Our target is the RepB family plasmid replication initiator protein from Moraxella catarrhalis.

Here is its sequence: MYELIHKWKDIEKTPEMTVFEWKAYFGLANGYPQAAEFKHRVLDPAIKQINAQEGFKLTLESRKEGRNTSHFMLKIKVLKKPNKRMMRQALINALS

And here is our starting minibinder: MNKKERREKLDNVGAKILLIQLLLARGDEKIMEKILEVYAEAKEKEMSPEEIIRALLKVIDKTN

A model of the two together, with the target as the first chain:
């Protein structure tokens, strides 16, 4: 978590990372054996909730190797400069 | 109170916290430094997601 925040502070997208690397970042290395389950149960709901708030648009892109998803990349589009109120509301909403 | 559903909810909260941090870090270098301090403390003390959110709220409230 700390390392990824440091890498991402200056870019509008994450590096393209393997599904395993994404799970390791969230501390879930041994959970969600299928990439689709990880995406559907963890990533999609979190992204949807953040996108429902004003200021940013997060888009998850994936790459397959064969029939299976192998990598994810997150695009981050800043729509409005975040202010104190927006940031507080986002954190409060993360508990719901 | 399904154990699987509870775990998935906690995992989702962790993902939201991470994504919110990415948004915060892009806004202000001073906020970024304070967020990193919260995560160092959170790792050392094994803080819950709720404790982490409360610490981040304090950072935001103290930053002007």
């Amino acid at each position: 978590m700390y390392e990824l925040i440091h890498k991402w502070k200056d870019i509008e997208k994450t590096p393209e990372m393997t599904v395993f690397e994404w799970k390791a970042y969230f501390g879930l290395a041994n959970g969600y054996p299928q990439a689709a389950e990880f995406k559907h149960r963890v990533l999609d709901p979190a992204i949807k909730q953040i996108n429902a708030q004003e200021g940013f648009k997060l888009t998850l892109e994936s790459r397959k190797e064969g029939r299976n998803t192998s990598h994810f990349m997150l695009k981050i589009k800043v729509l409005k400069k975040p202010n104190k109120r927006m940031m507080r509301q986002a954190l409060i909403n993360a508990l719901s | 109170m399904n154990k699987k559903e509870r775990r998935e909810k906690l995992d989702n909260v962790g993902a939201k916290i991470l994504l919110i941090q990415l948004l915060l870090a892009r806004g202000d270098e001073k906020i970024m430094e304070k967020i990193l301090e919260v995560y160092a403390e959170a790792k050392e003390k094994e803080m819950s997601p709720e404790e982490i959110i409360r610490a981040l709220l304090k950072v935001i409230d103290k930053t002007n």

Every structure and every change in binding that follows is a computed prediction, with nothing measured in the lab.

We begin by changing the binder's Ala15 to Gln, and predicted affinity falls below that of the template, our best design so far. Ala15, in helix 1, rests against the target's Phe26. Glutamine may be too long and polar for that spot, though the mutant has no reliable pose to show us. We keep alanine.

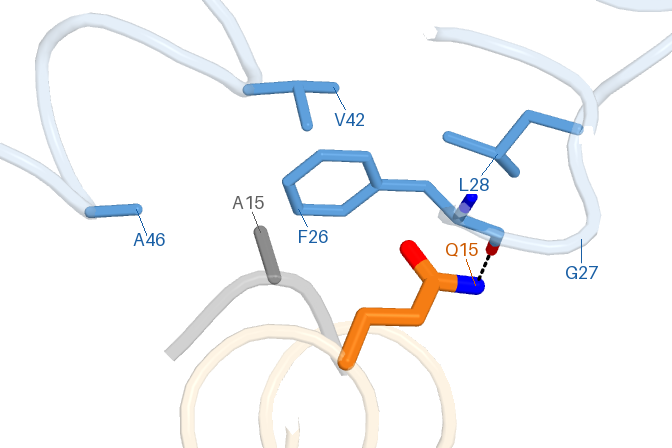
Ala15 to Gln, with the old side chain in gray, the new one in orange and target residues, including Phe26, Val42 and Ala46, in blue. Throughout, dashed lines are the polar contacts of just the one model drawn; the text goes by what most predictions agree on, which may be fewer bonds.

Carrying Gly14 to Pro, Leu18 to Tyr and Asp61 to Tyr, the modelled complex appears far less stable than the template. In the template, Gly14 grazes the target's Phe26, Leu18 lies against its Met1, Tyr25 and Phe26, and Asp61 forms a salt bridge with its Arg88. Proline could distort helix 1, and the tyrosines add bulk and remove a charge, but we can't separate these effects. We discard all three.

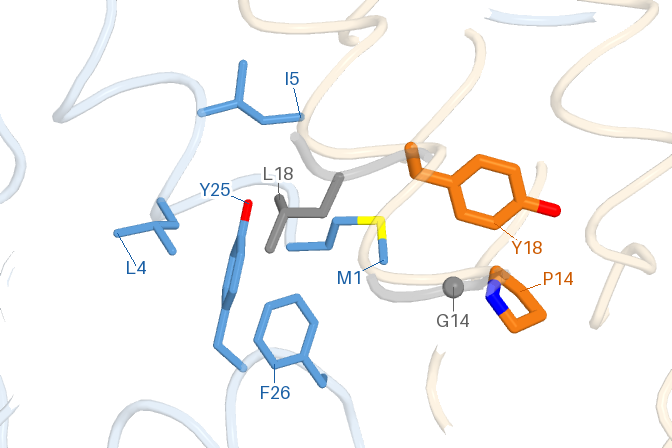
Leu18 to Tyr and Gly14 to Pro, laid onto the template's pose near target Met1, Tyr25 and Phe26.

As for Ile60 to Glu, the binder is predicted to end up binding far worse. From helix 3, Ile60 nestles among the target's Lys84, Met87, Arg88 and Leu91. Despite the positive charges nearby, it seems to occupy a greasy patch where a carboxylate would be costly to bury. Isoleucine stays.

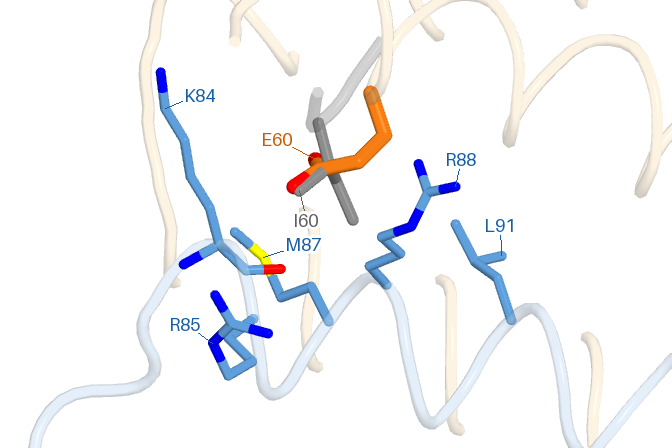
Ile60 to Glu, among target Lys84, Met87, Arg88 and Leu91.

With Glu50 to Ile, Leu57 to Gly and Ile60 to Ser, engagement with the target is expected to fade sharply. All three original residues sit in helix 3 and together cover the target's helix from Lys84 to Leu95. Glycine and serine would strip away much of that packing, although no single mutation can take the blame here. The template stands.

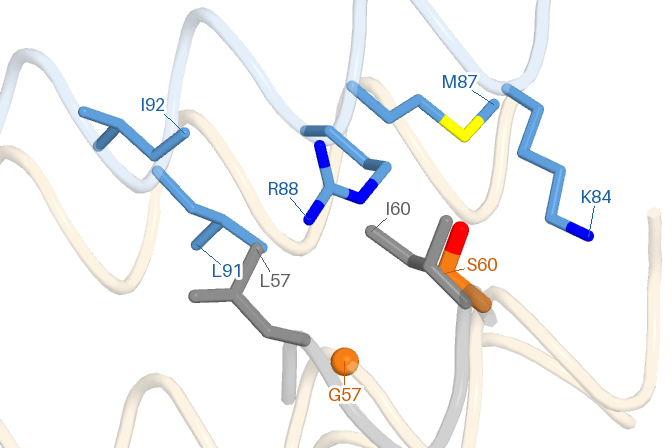
Ile60 to Ser and Leu57 to Gly, laid onto the template's pose beside target Met87, Arg88, Leu91 and Ile92.

Binding-wise, the Leu19 to Trp mutant is predicted to be unchanged. Both side chains reach from helix 1 to the target's Ile50, so the big ring finds no new partner, and contacts elsewhere are both gained and lost. We stay with leucine.

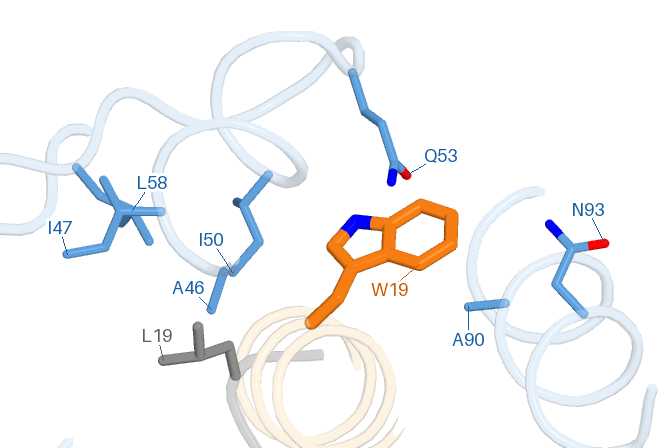
Leu19 to Trp, near target Ala46, Ile47, Ile50 and Leu58.

Following Asp11 to His, Arg26 to Ala and Leu56 to Ala, the computed complex is about equally stable. His11 loses aspartate's hydrogen bond to the target's Tyr32, and Ala56 hardly reaches its Leu91. Ala26 gives up a hydrogen bond to the backbone of the target's Ile11, and instead sits against that residue, Phe56 and Pro82. The binder shifts, and new packing along helix 1 may offset the losses. We carry none of these forward.

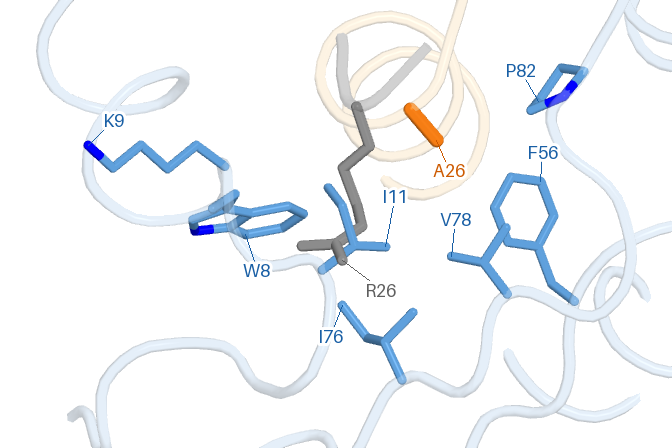
Arg26 to Ala, with target Lys9, Ile11, Phe56, Ile76 and Pro82.

Predicted affinity after Ala25 to Lys stands below the template's. This helix 1 alanine only brushes the target's Ile5 and Lys9. A lysine might crowd them or be repelled by the like charge, but without a dependable pose that is a guess. Alanine remains.

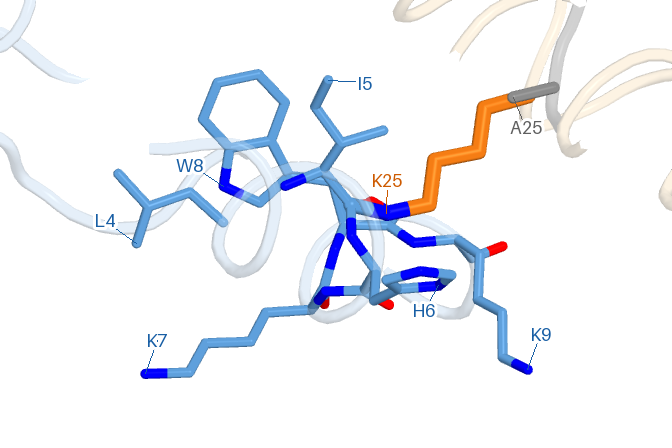
Ala25 to Lys, beside target Ile5, Trp8 and Lys9.

Carrying Glu50 to Asp, the modelled complex appears about as stable as the template, which we keep. The shorter side chain in helix 3 has the same charge and still touches the target's Leu95, so little changes.

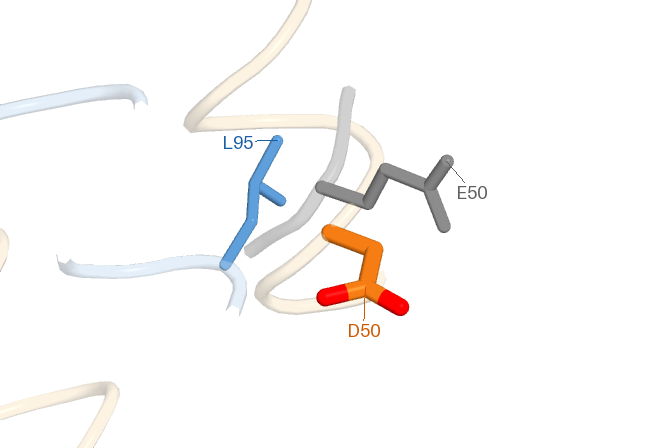
Glu50 to Asp, next to target Leu95.

As for Leu23 to Ile, the binder ends up binding better in the prediction. Leucine, in helix 1, meets the target's Phe56, while isoleucine also reaches its Leu58 and Met87. Branching closer to the backbone apparently fits this hydrophobic patch better. Elsewhere, the binder's Lys16 gains hydrogen bonds to the target's backbone at Ala94 and Ser96, while the binder's Glu29 loses its salt bridge to the target's Lys9. This mutant becomes the template.

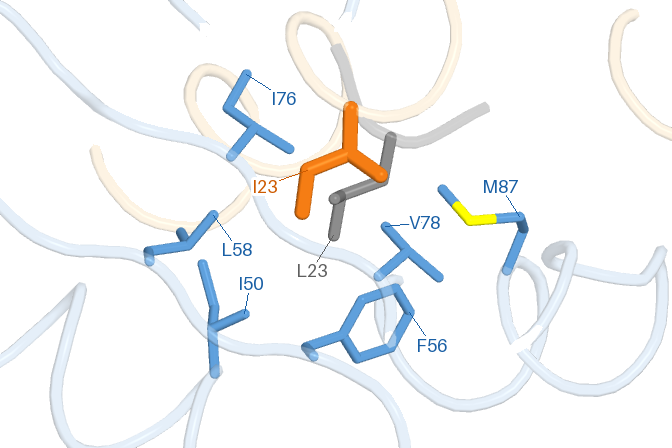
Leu23 to Ile, among target Phe56, Leu58 and Met87.

The Ile60 to Met mutant's engagement with the target is predicted to fade. In the new template, Ile60 leans on the target's Lys84 and Met87. Methionine is hydrophobic too, so isoleucine's compact, branched shape may matter as well as its greasiness. We leave Ile60 in place.

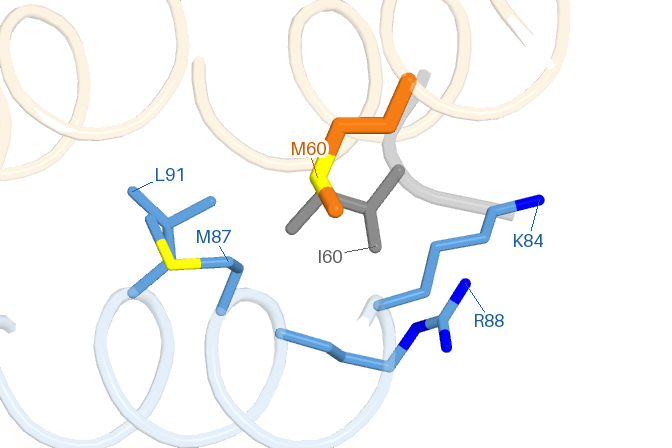
Ile60 to Met, with target Lys84, Met87, Arg88 and Leu91.

Binding-wise, the Leu57 to Gly mutant is computed to be severely impaired, and we drop it. Leu57 lies against the target's Arg88 and Leu91. Glycine has no side chain to offer them and may also loosen helix 3. We saw this mutation in a group earlier, and now we see that it is costly alone.

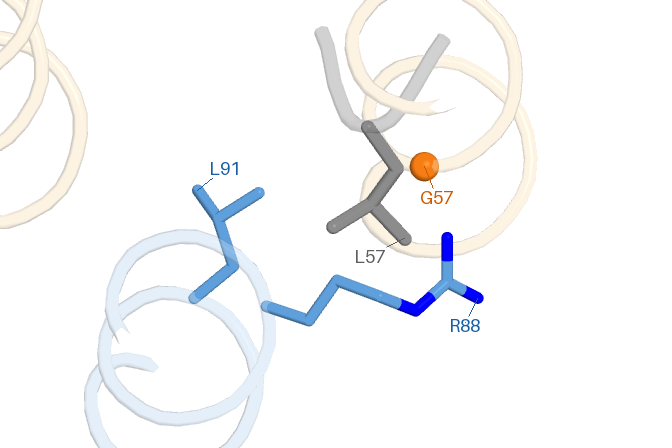
Leu57 to Gly, facing target Arg88 and Leu91.

Following Asn12 to Gln, the predicted complex is more stable. Asparagine, in helix 1, only skims the target's Arg41 and Val42. Glutamine hydrogen bonds to the backbone of that arginine and rests on the target's Pro45. One extra methylene seems to give the same amide the reach it needs, and Gln12 joins the template.

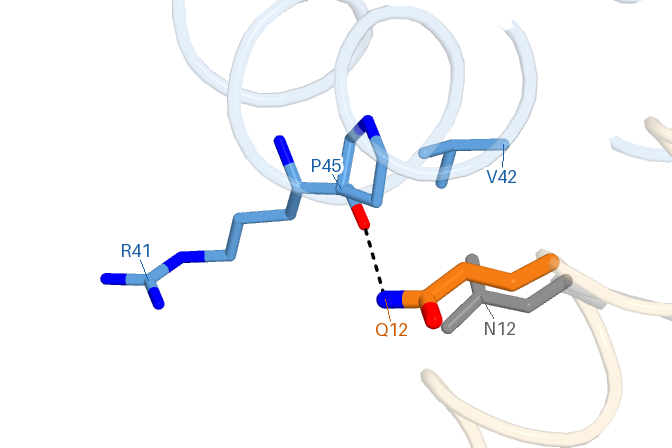
Asn12 to Gln, near target Arg41, Val42 and Pro45.

Computed affinity after Lys16 to Arg stands below that of the template. From helix 1, Lys16 runs along the target's Ala46, Gln49, Ile50 and Ala94, hydrogen bonding to Gln49 and to the backbone of Ala94 and Ser96. Arginine keeps the backbone bonds but loses the bond to Gln49 and the contact with Ile50. Positive charge alone seems insufficient, so lysine stays.

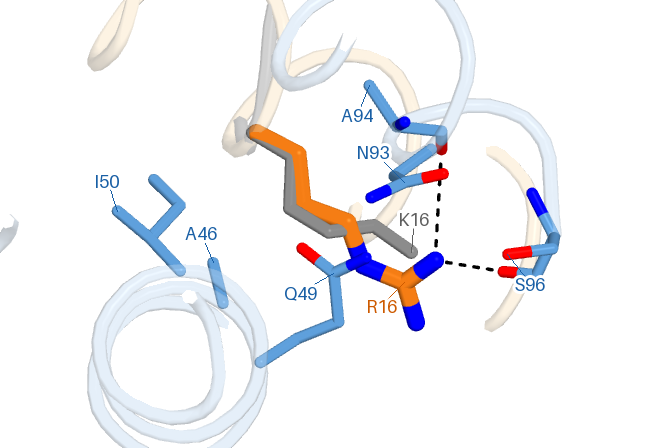
Lys16 to Arg, with target Gln49, Ile50, Ala94 and Ser96.

Carrying Lys16 to Leu, the modelled complex appears far less stable than the template. We have no trustworthy pose, but leucine's side chain can make none of lysine's hydrogen bonds. That could explain why it fares worse than arginine, which keeps some. We set it aside.

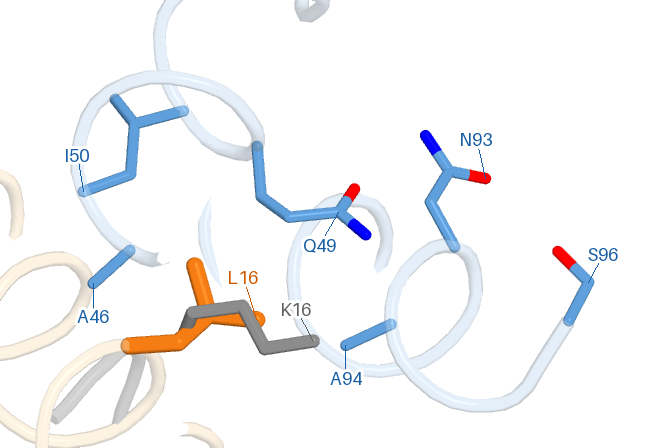
Lys16 to Leu, beside target Ala46, Gln49, Ala94 and Ser96.

As for Ile23 to Val, Arg26 to Met and Ile60 to Asn together, the binder is expected to bind far worse. Val23 still touches the target's Phe56 but loses its Leu58 and Met87. Met26 trades the target's Ile76 for Lys9, and Asn60 puts a polar group by the target's Met87, although it hydrogen bonds to the backbone of Lys84. Poorer hydrophobic packing is a plausible cause, but we can't assign it to one position. The template is unchanged.

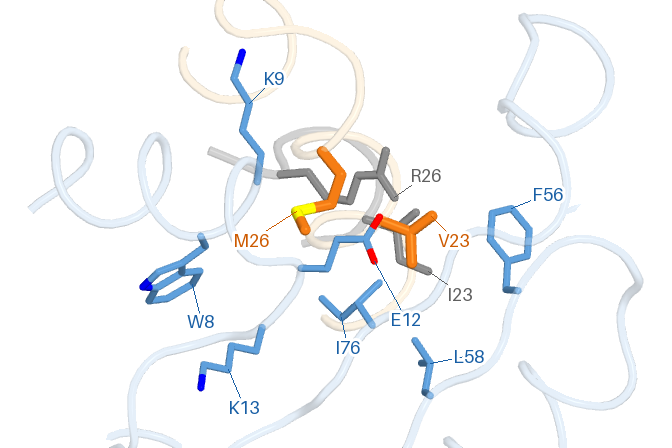
Arg26 to Met and Ile23 to Val, with target Trp8, Lys9, Phe56, Leu58 and Ile76.

The Leu19 to Met mutant's engagement with the target is predicted to intensify. Leucine touches the target's Phe26 and Ile50, whereas methionine threads among its Leu43, Ala46, Ile47, Ile50, Leu58 and Leu74. Remember that tryptophan brought no gain here, so a slender, flexible chain seems more useful than bulk. We take Met19 into the template.

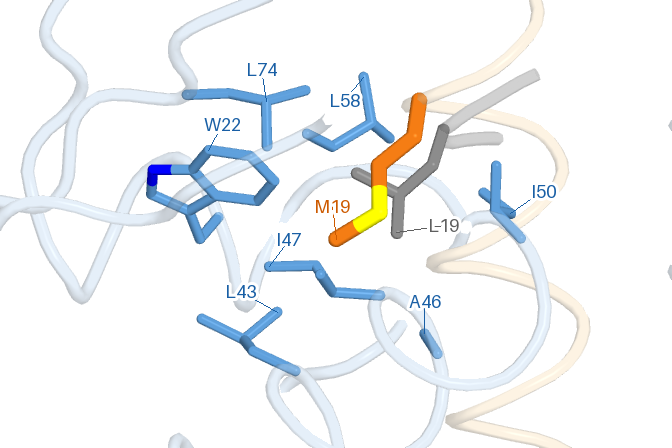
Leu19 to Met, among target Leu43, Ile47, Ile50, Leu58 and Leu74.

Binding-wise, the Leu18 to Phe mutant is essentially unchanged in the prediction. Either helix 1 side chain lies against the target's Trp22, Tyr25 and Phe26, with phenylalanine exchanging the target's Trp8 for Met1. The binder's Gln21 also loses a hydrogen bond to the target's Tyr25. The trade looks roughly even, and we keep leucine.

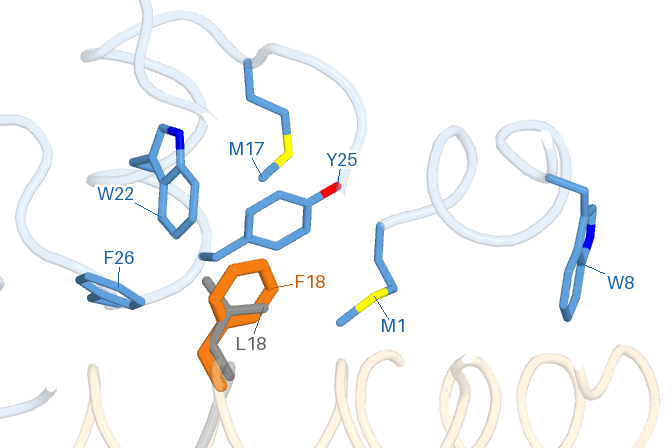
Leu18 to Phe, near target Met1, Trp8, Trp22, Tyr25 and Phe26.

Following Asp61 to Tyr, this time alone, the computed complex is far less stable. Asp61, in helix 3, makes a backbone hydrogen bond to the target's Lys84 and a salt bridge with its Arg88. A bulky, neutral ring can't supply that charge pairing, which probably accounts for the drop. Aspartate stays.

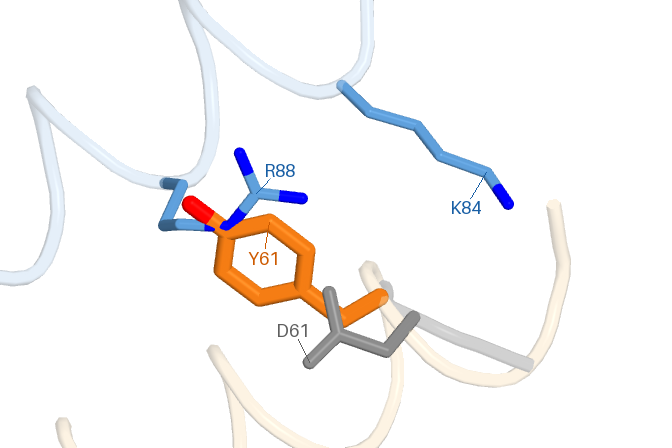
Asp61 to Tyr, laid onto the template's pose beside target Lys84 and Arg88.

Predicted affinity after Leu24 to Ala, Leu36 to Met and Ala40 to Arg stands above the template's. Ala24, in helix 1, keeps leucine's contact with the target's Met87, which the binder's Ile20 now reaches too. In helix 2, Met36 holds on to the target's Ile5 and adds its Tyr2, while position 40 has no lasting target contact before or after. Repacking may explain the gain, but some contacts are lost elsewhere, and we can't credit any one mutation. All three go forward.

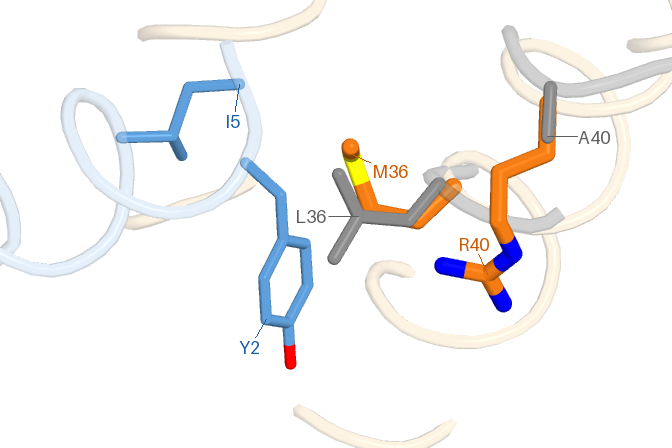
Leu36 to Met and Ala40 to Arg, with the old binder laid onto the new pose and target Tyr2 and Ile5 drawn.

That gives us our best design, which carries Asn12 to Gln, Leu19 to Met, Leu23 to Ile, Leu24 to Ala, Leu36 to Met and Ala40 to Arg. Its interface is modelled with confidence, and it is predicted to bind far better than the design we started from.

Here is its sequence: MNKKERREKLDQVGAKILMIQLIAARGDEKIMEKIMEVYREAKEKEMSPEEIIRALLKVIDKTN

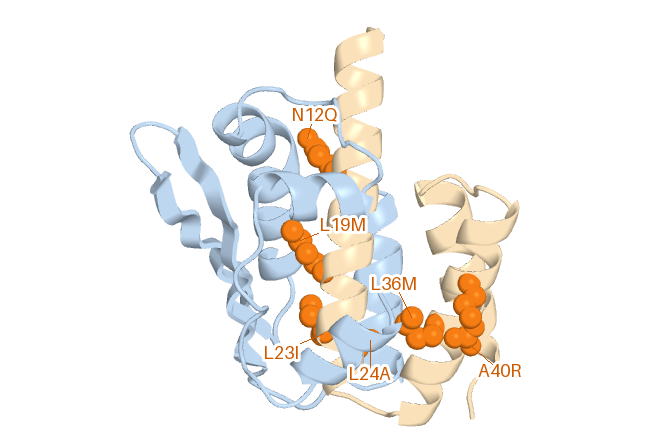
The whole final complex, with the target in pale blue, the binder in pale orange and side chains that differ from the start as orange spheres.

So what does this target want? Along the binder's helix 1, the predictions favor hydrophobic side chains of particular shapes: a flexible methionine at 19 for the target's Ile47, Ile50 and Leu58, a branched isoleucine at 23 for its Phe56, Leu58 and Met87, and leucine or phenylalanine at 18 for its aromatic patch. Beside these, they favor polar groups with suitable reach, namely glutamine at 12 for the backbone of the target's Arg41 and lysine at 16 for its Gln49. On helix 3, they favor keeping Leu57 and Ile60 against the target's C-terminal helix, with Asp61 paired to its Arg88. Ala24, Met36 and Arg40 in the binder are supported only as a set.

The predictions argue against replacing the binder's small Ala15 with glutamine or Ala25 with lysine, stripping the side chain from position 57, or trading the charge at 61 for a ring. Even arginine at 16 and methionine at 60 lower predicted binding, so at those positions a side chain seems to need the shape as well as the chemistry.